Researcher: The target is a glycosyltransferase family 2 protein from a Chloroflexota bacterium.

Target sequence: MSSRTCPRLMTNSIAIVIPAHQEGDRITSVLEAIPKAVSGTSRVVVIVVDDGSTDGTSRAASQTGAIVLRHPVNLGAGAALRTGTEAALLLGADIVVHMDADGQHLPEDLPRLIAPLFAGADAATGIRAFGRPMPWLFIIGNRFLSWMTRVLFSLENPDTQCAYRAFWARCWPALRWDSRDYAFASEMLVRGQRSSVRWAIVPIRTVYLDRYKGTGLGDGVRIARKLVRWRILG

Starting minibinder: MTEERKNFLSFLIFILAYKGKPVEKLIKSNDGEAFDSIKKSLREEIDKDKKLSDSDKKKLKEAVDEITLKTYFKYLEDYIKA

Co-folded model of the target and the binder:
């Protein structure tokens, strides 16, 4: 049976996976800003993974209609995103998006992040090119880690620590990481490179609303050591 | 999806993914002894985890102990069918 008016845009489901920890005061506005429809998809499902919060995070997220999965304790952003991605696959998502819960990733950038997947890319990763500038020490550390990834793995990504990403669900086995902490952001790229995943680089805006969350300076050193280890041991 | 089912699923997926093992590998180990061996290994790994407090370790081990092979397959089958 032929389809004359049913383009691929209307058959793909998208799951937006959001790790959250102690975000009870911000998560509602983040979730409400997520578009109900995204061009190229037929259904948008939001999955929040509450990584052991003790505040109203789960309740606030659930009231927006999001699917809320909860870890018994705080395990780290890498563990939370892995849990949510596994759930997205079990729900039959065609496309998975990773987005933070603290307002640093703008839901308005979703259509731009996803668009390359319909133009032949396997995955798309954000780079922070718009909005408020990062602290300078963070910029230097980030550029060093991106340079290391380029040298060690031939991976061309100027912002390897930006975790605003989208990918076809079929690519998950090639991208799936073991790290529980923020090292997952580098690990995902390294594993994808080794499996010949075709990445698109997408400029996105990020906002630093209050205190820094994510990769700190000590985490940068730890990630650098892991990059060397992954190059040597595979 | 009911609230109990969502809570159970998040619990199950977290436990299965804790050390990076995919859910599919655990499904294929439907031997009762293999499943119990995996739970014992998880409890040992939780005990060795230096980033977790003693209270967090206790909560995680209680969560592992609540999972049975029959409960796991029942809810996973229901989840896949939905």
């Amino acid at each position: 049976m032929s389809s004359r008016t049913c383009p691929r845009l209307m058959t793909n489901s998208i799951a937006i996976v959001i790790p959250a920890h102690q975000e009870g005061d911000r998560i509602t506005s983040v979730l409400e800003a997520i578009p109900k429809a995204v061009s190229g998809t037929s259904r948008v499902v939001v999955i929040v993974v509450d990584d052991g919060s003790t505040d109203g995070t789960s309740r606030a997220a659930s009231q927006t209609g999001a699917i809320v999965l909860r870890h018994p304790v705080n395990l780290g952003a890498g563990a939370a995103l892995r849990t949510g991605t596994e759930a997205a696959l079990l729900l039959g998502a065609d496309i998975v998006v990773h987005m933070d819960a603290d307002g640093q990733h703008l839901p308005e950038d979703l259509p731009r992040l996803i668009a390359p997947l319909f133009a032949g890319a396997d995955a798309a990763t954000g780079i922070r090119a718009f909005g408020r500038p990062m602290p300078w020490l963070f910029i230097i550390g980030n550029r060093f880690l991106s340079w290391m990834t380029r040298v060690l793995f031939s991976l061309e990504n100027p912002d390897t620590q930006c975790a605003y990403r989208a990918f076809w669900a079929r690519c998950w086995p090639a991208l799936r990481w073991d790290s529980r902490d923020y090292a997952f952001a580098s690990e995902m790229l390294v594993r994808g490179q080794r499996s010949s995943v075709r990445w698109a680089i997408v400029p996105i805006r990020t906002v630093y609303l209050d205190r820094y969350k994510g990769t700190g300076l000590g985490d940068g050193v730890r990630i650098a050591r892991k990059l060397v280890r992954w190059r040597i041991l595979g | 999806m009911t609230e109990e089912r969502k809570n159970f699923l998040s619990f199950l997926i977290f436990i299965l993914a804790y050390k990076g093992k995919p859910v599919e590998k655990l499904i294929k180990s439907n031997d009762g002894e293999a499943f119990d061996s995996i739970k014992k290994s998880l409890r040992e790994e939780i005990d060795k985890d230096k980033k977790l407090s003693d209270s967090d370790k206790k909560k995680l081990k209680e969560a592992v102990d609540e999972i049975t092979l029959k409960t796991y397959f029942k809810y996973l089958e229901d989840y896949i069918k939905a």

Modeller: All structures, and all verdicts on whether binding rises, falls or holds, are computed rather than measured.

Researcher: The first step makes Phe14Asn and Ala63Asp in the binder. Phe14 rests against target His71 and Leu75, while Ala63 grazes target Pro72. What happens?

Modeller: Predicted binding is far weaker, with no reliable pose. Losing the ring or placing a charge beside proline could each spoil a nonpolar contact.

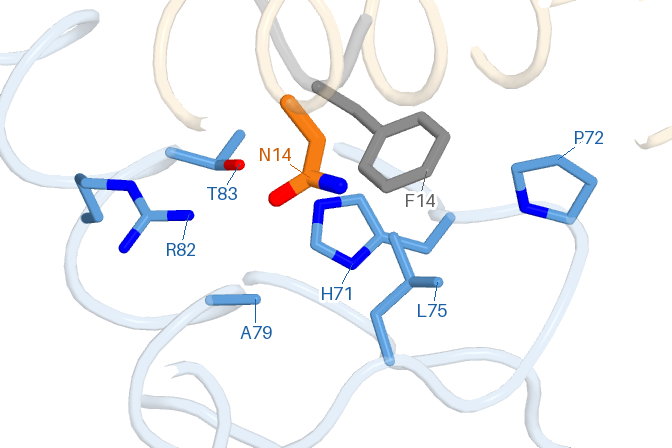
Phe14Asn, with the old side chain gray, the new orange, and target residues including His71 and Leu75 blue. Only one of the repeated predictions is pictured each time, with dashes for its possible hydrogen bonds; the discussion ignores those that don't recur across predictions.

Researcher: What about Ile13Leu, Phe14Ser and Tyr18Arg? Ile13 meets target Glu86, Ala87 and Leu90, and Tyr18 meets target Arg82 and Arg180.

Modeller: This ranks far worse, again without a dependable pose. Both steps remove the binder's Phe14 ring, making it a suspect.

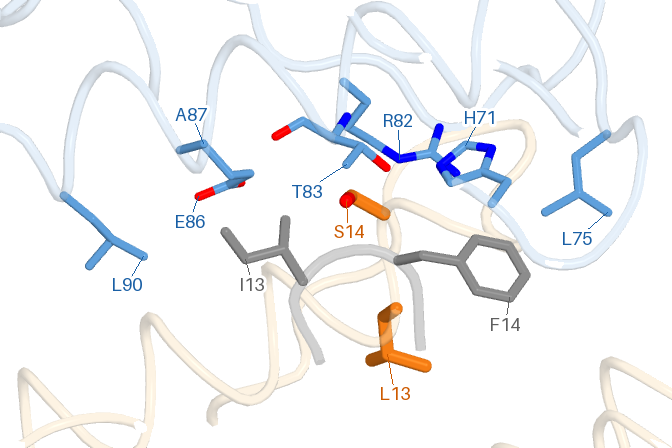
Phe14Ser and Ile13Leu, overlaid on the earlier pose, near target His71, Leu75 and Ala87.

Researcher: And Lys6Val with Lys51His? Lys6 skims target strand residues Ile67 to Leu69, and Lys51 forms a salt bridge with target Asp181.

Modeller: The ranking hardly moves, so the parent stays. Val6 still skims the strand and His51 only brushes target Arg180, suggesting the bridge is dispensable.

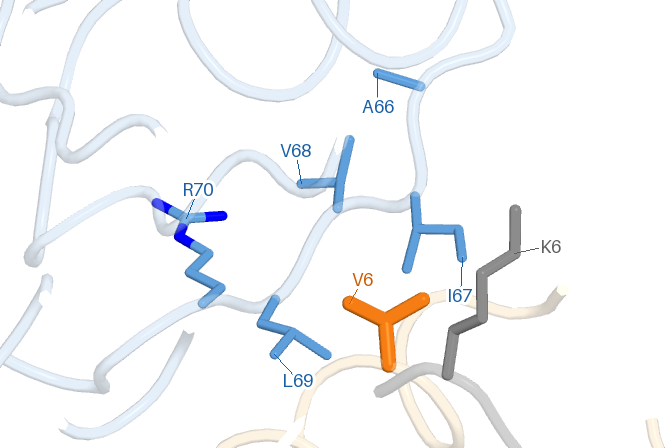
Lys6Val beside target Ile67, Val68 and Leu69.

Researcher: Ile13Val and Leu76Ala shorten two side chains touching target Leu90. The result?

Modeller: About level in the prediction, and neither is kept. Val13 sits against target Thr83 and Ala87, while Ala76 has no lasting contact. This parent seems to tolerate less packing there.

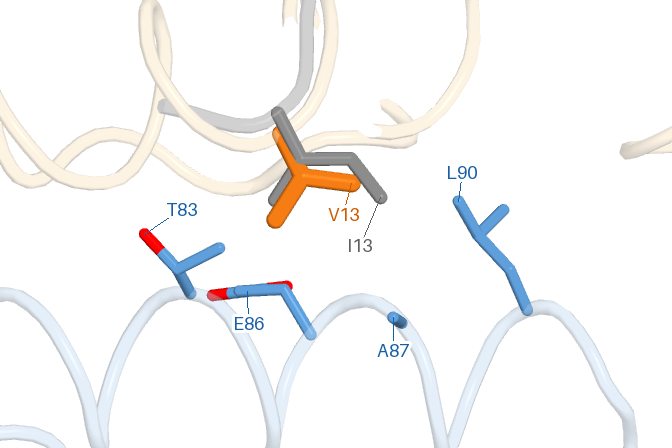
Ile13Val facing target Thr83, Glu86, Ala87 and Leu90.

Researcher: How about Phe11Tyr and Ala63Val? Phe11 leans on target Pro72, which Ala63 scarcely reaches.

Modeller: Predicted binding is essentially unchanged, as is the parent. Both new residues contact Pro72, so extra bulk there apparently adds little.

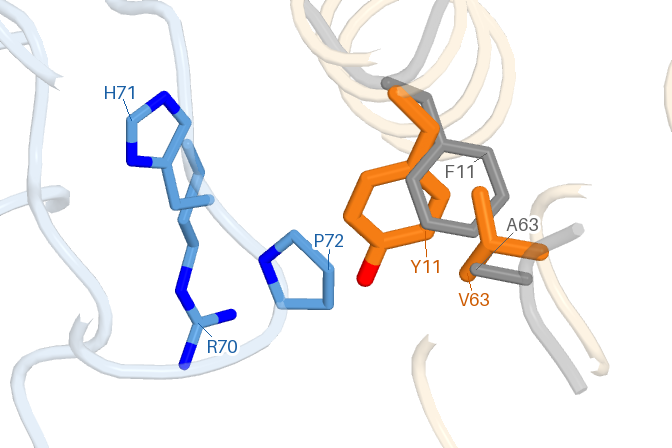
Phe11Tyr and Ala63Val around target Pro72.

Researcher: Next are Lys6Glu, Leu16Tyr and Tyr79Trp. Lys6 skims the strand, Leu16 has no steady partner, and Tyr79 touches target Leu91 and hydrogen-bonds to target Ala87's backbone.

Modeller: This comes out ahead in the prediction and becomes the parent. Trp79 keeps that bond and spreads over target Ile67, Leu69, Ala87, Leu90 and Leu91. Binder Glu6 and Tyr16 make little contact, and Lys51 loses its bridge. The larger ring plausibly covers this hydrophobic patch better, though its effect isn't isolated.

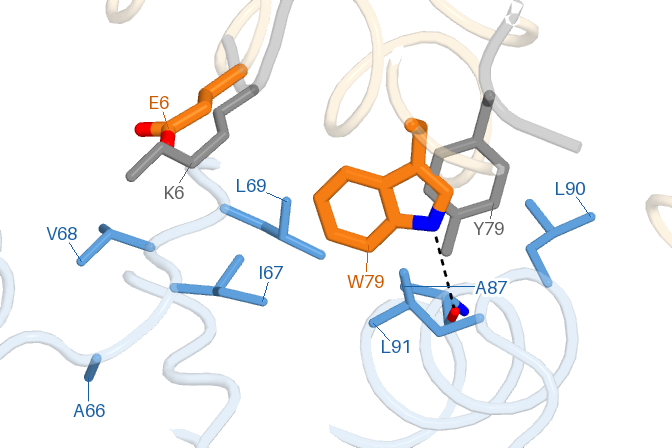
Tyr79Trp and Lys6Glu near target Ile67, Leu69, Ala87 and Leu91.

Researcher: What of Phe14Leu, Asp49Glu and Leu52Phe? Phe14 contacts target His71 and Leu75, Asp49 pairs with target Arg180, and Leu52 grazes Leu75.

Modeller: They underperform in silico. Glu49 keeps the bridge and Phe52 meets target Leu75, but Leu14 loses steady contact. Leucine probably lacks the ring's reach.

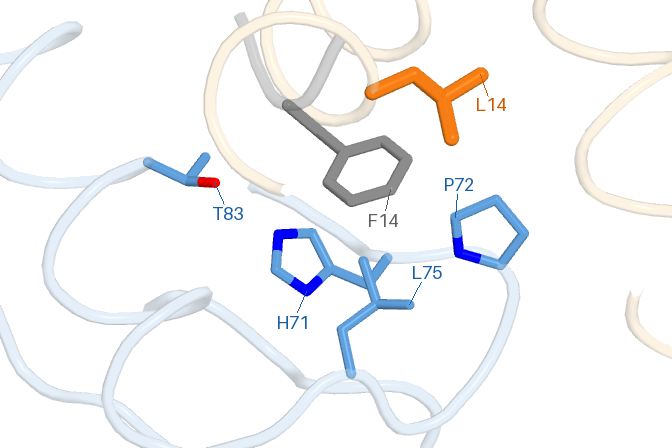
Phe14Leu near target His71 and Leu75.

Researcher: And Asn7Thr with Ser10Gly? Asn7 brushes target Arg70, while Ser10 lies against target Leu69 and Arg70, hydrogen-bonding to the latter's backbone.

Modeller: The pair ranks better and is carried forward. The pose shifts, with Gly10 making only light contact. Thr7 meets target Pro72, binder Glu3 bridges to target Arg70, and binder Glu6 reaches target Val68. Removing a side chain may let the first helix settle more favorably.

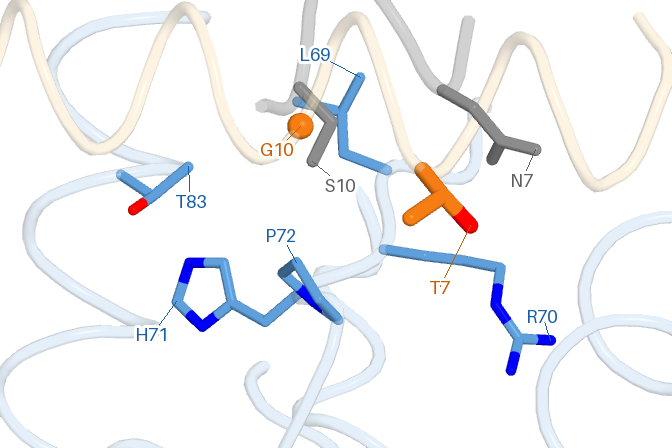
Ser10Gly and Asn7Thr along target Leu69, Arg70 and Pro72.

Researcher: Now Glu3Trp, Leu52Arg and Ala82Lys. Glu3 holds that bridge, Leu52 skims target Val73 and Asn74, and Ala82 skims target Leu91.

Modeller: Predicted binding is weaker. In a shifted pose, Trp3 meets target Pro72, Arg52 hydrogen-bonds to the target backbone at Gly52 and Pro72, and Lys82 has no stable partner. Losing the bridges from binder Glu3 and Asp49 may outweigh a new one from binder Glu45.

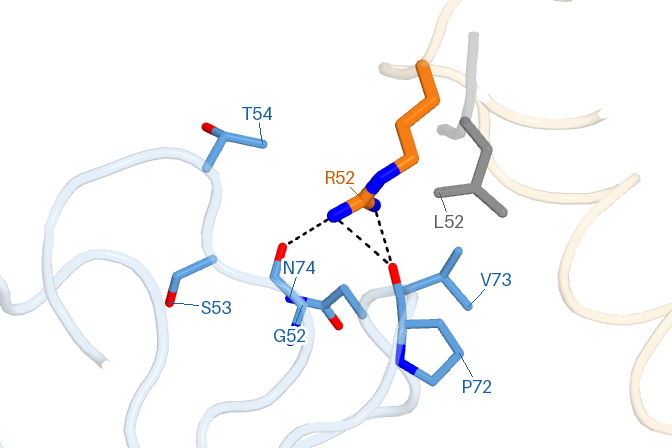
Leu52Arg near target Gly52, Pro72 and Val73, with the old binder overlaid on the new pose.

Researcher: What do Gly10Ala and Tyr18Asn do? Gly10 lightly touches target Leu69 to His71 and Thr83, and Tyr18 now lacks a steady contact.

Modeller: They come out far behind in the prediction. Ala10 presses on target Leu69 and Arg70, and Asn18 hydrogen-bonds to target Arg82, but binder Thr7, Tyr16 and Leu60 lose contacts. The added methyl may prop the helix away.

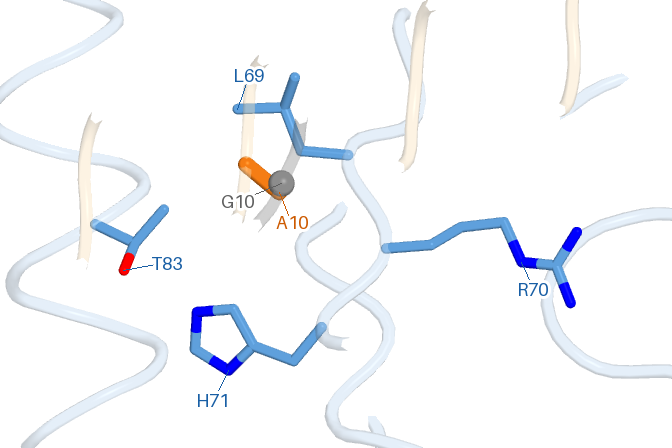
Gly10Ala beside target Leu69, Arg70 and Thr83.

Researcher: And Met1Leu with Thr7Trp? Met1 grazes target Val68, and Thr7 rests on target Pro72.

Modeller: That ranks worse. Leu1 changes little, while Trp7 covers target Arg70 and Pro72. Binder Glu3 and Leu60 lose packing, so the bulky ring may disturb the fit.

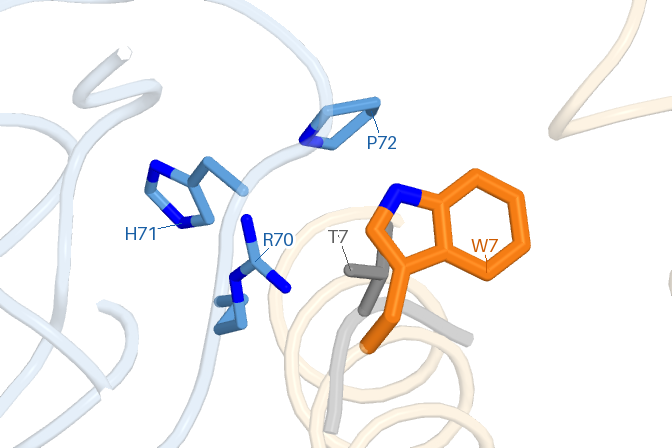
Thr7Trp near target Arg70 and Pro72.

Researcher: How do Phe14Tyr and Ile80Met fare? Phe14 lies against target His71, Leu75 and Ala79, and Ile80 against target Leu90.

Modeller: They outperform the parent in silico and are both kept. Their partners stay the same, so the contacts don't explain the gain.

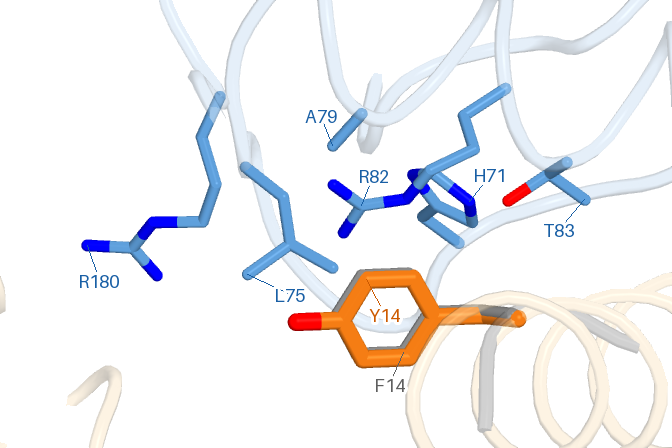
Phe14Tyr among target His71, Leu75 and Ala79.

Researcher: Then Ile13Leu and Leu52Lys? Ile13 now spans target Leu69, Thr83, Glu86, Ala87 and Leu90, while Leu52 brushes target Leu75 and Arg180.

Modeller: Predicted binding is much weaker. Leu13 retains only target Leu69 and Ala87. Lys52 reaches target Pro72 and Val73, and binder Glu45 replaces Asp49 in bridging to Arg180. Isoleucine's branching may fit the target helix better, though either substitution could be responsible.

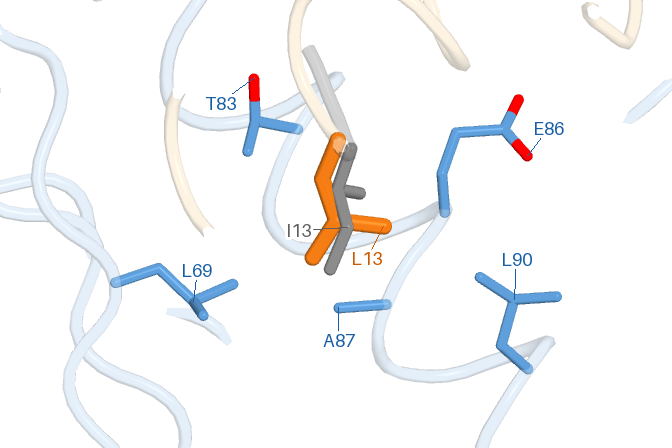
Ile13Leu facing target Leu69, Thr83, Ala87 and Leu90.

Researcher: What about Tyr18Asn with Ala82Gln? Tyr18 skims target Arg82 and Arg176, and Ala82 skims target Arg43 and Leu91.

Modeller: This ranks better and becomes the parent. Gln82 remains peripheral, while Asn18's amide hydrogen-bonds to target Arg82, a plausible benefit. That points to Gly10Ala as the likelier cause of the earlier setback with Asn18.

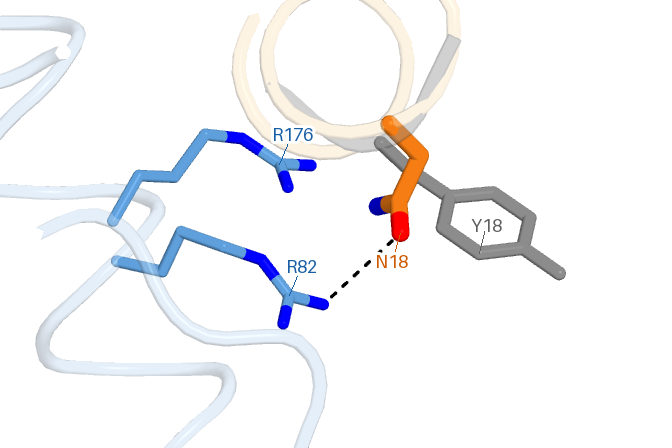
Tyr18Asn beside target Arg82 and Arg176.

Researcher: Next come Glu3Leu, Lys51Asp and Ala63Val. Glu3 pairs with target Arg70, Lys51 again pairs with target Asp181, and Ala63 grazes target Pro72.

Modeller: The variant comes out behind in the prediction. Asp51 switches to target Arg180 and Val63 meets Pro72, but Leu3 hardly reaches Arg70. Earlier changes at binder positions 51 and 63 were tolerated, so Glu3's lost charge is the likelier cost.

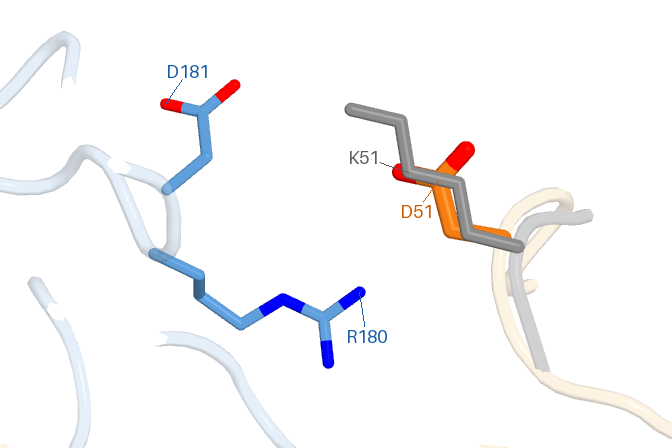
Lys51Asp near target Arg180 and Asp181.

Researcher: And Ile13Val with Ile27Thr? Ile13 has the same broad contacts, and Ile27 has no consistent target partner.

Modeller: They underperform badly in silico. Val13 misses target Leu69 and Leu90, and binder Leu9 also loses Leu69. Valine was tolerated earlier, so perhaps this pose depends more on isoleucine, or Thr27, still without target contact, unsettles the binder's fold.

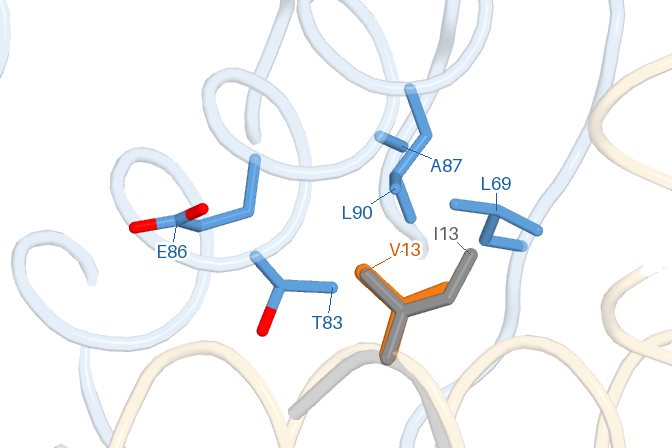
Ile13Val near target Leu69, Ala87 and Leu90.

Researcher: What happens with Glu3Asp, Trp79Leu and Gln82Lys? Glu3 bridges to target Arg70, Trp79 covers the hydrophobic patch, and Gln82 brushes target Arg43 and Leu91.

Modeller: This ranks far worse. Asp3 loses the bridge, and Leu79 keeps only target Leu90 and Leu91, without the hydrogen bond. Lys82 reaches target Arg43 and Ile67, apparently too little to offset the shortened side chains.

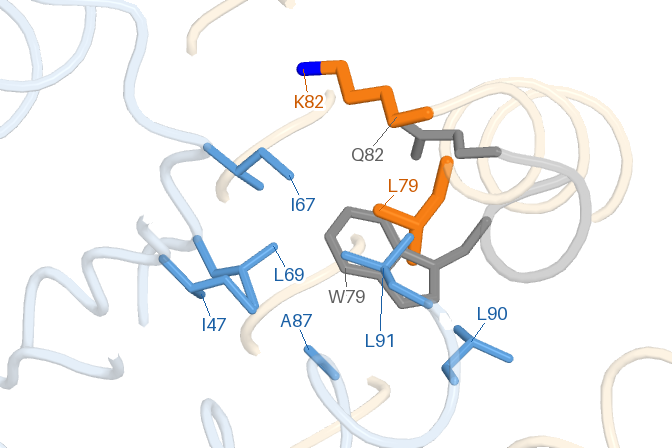
Trp79Leu and Gln82Lys near target Ile67, Leu90 and Leu91.

Researcher: Which design is best overall?

Modeller: The one carrying Lys6Glu, Asn7Thr, Ser10Gly, Phe14Tyr, Leu16Tyr, Tyr18Asn, Tyr79Trp, Ile80Met and Ala82Gln. It ranks far better than the start, with a confidently predicted interface.

Its sequence: MTEERETFLGFLIYIYANKGKPVEKLIKSNDGEAFDSIKKSLREEIDKDKKLSDSDKKKLKEAVDEITLKTYFKYLEDWMKQ

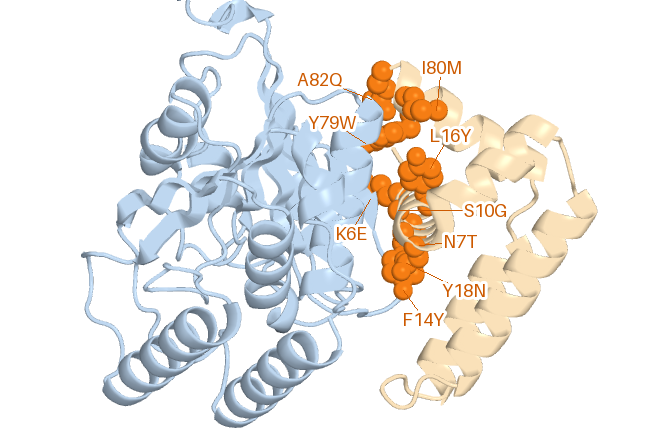
The final complex, with the target pale blue, the binder pale orange and the substituted side chains as orange spheres.

Researcher: So what does this target want from a binder?

Modeller: The predictions favor broad hydrophobic cover of target Leu69, Ala87 and Leu90 by binder Ile13 and Trp79, plus an aromatic ring at position 14 against target His71 and Leu75. Along the first helix, they favor Gly10 for close approach, a compact Thr7 by target Pro72, Glu3 reaching target Arg70, and Asn18 bonding to target Arg82. Binder Asp49 pairs with target Arg180, while binder Phe11 and Leu60 rest on the target's Pro72 loop.

They disfavor losing the rings at 14 or 79, adding bulk at 7 or 10, shortening or neutralizing Glu3, replacing Ile13 in the final pose, and positive charge at 52. Because the substitutions came in groups, each preference remains an inference.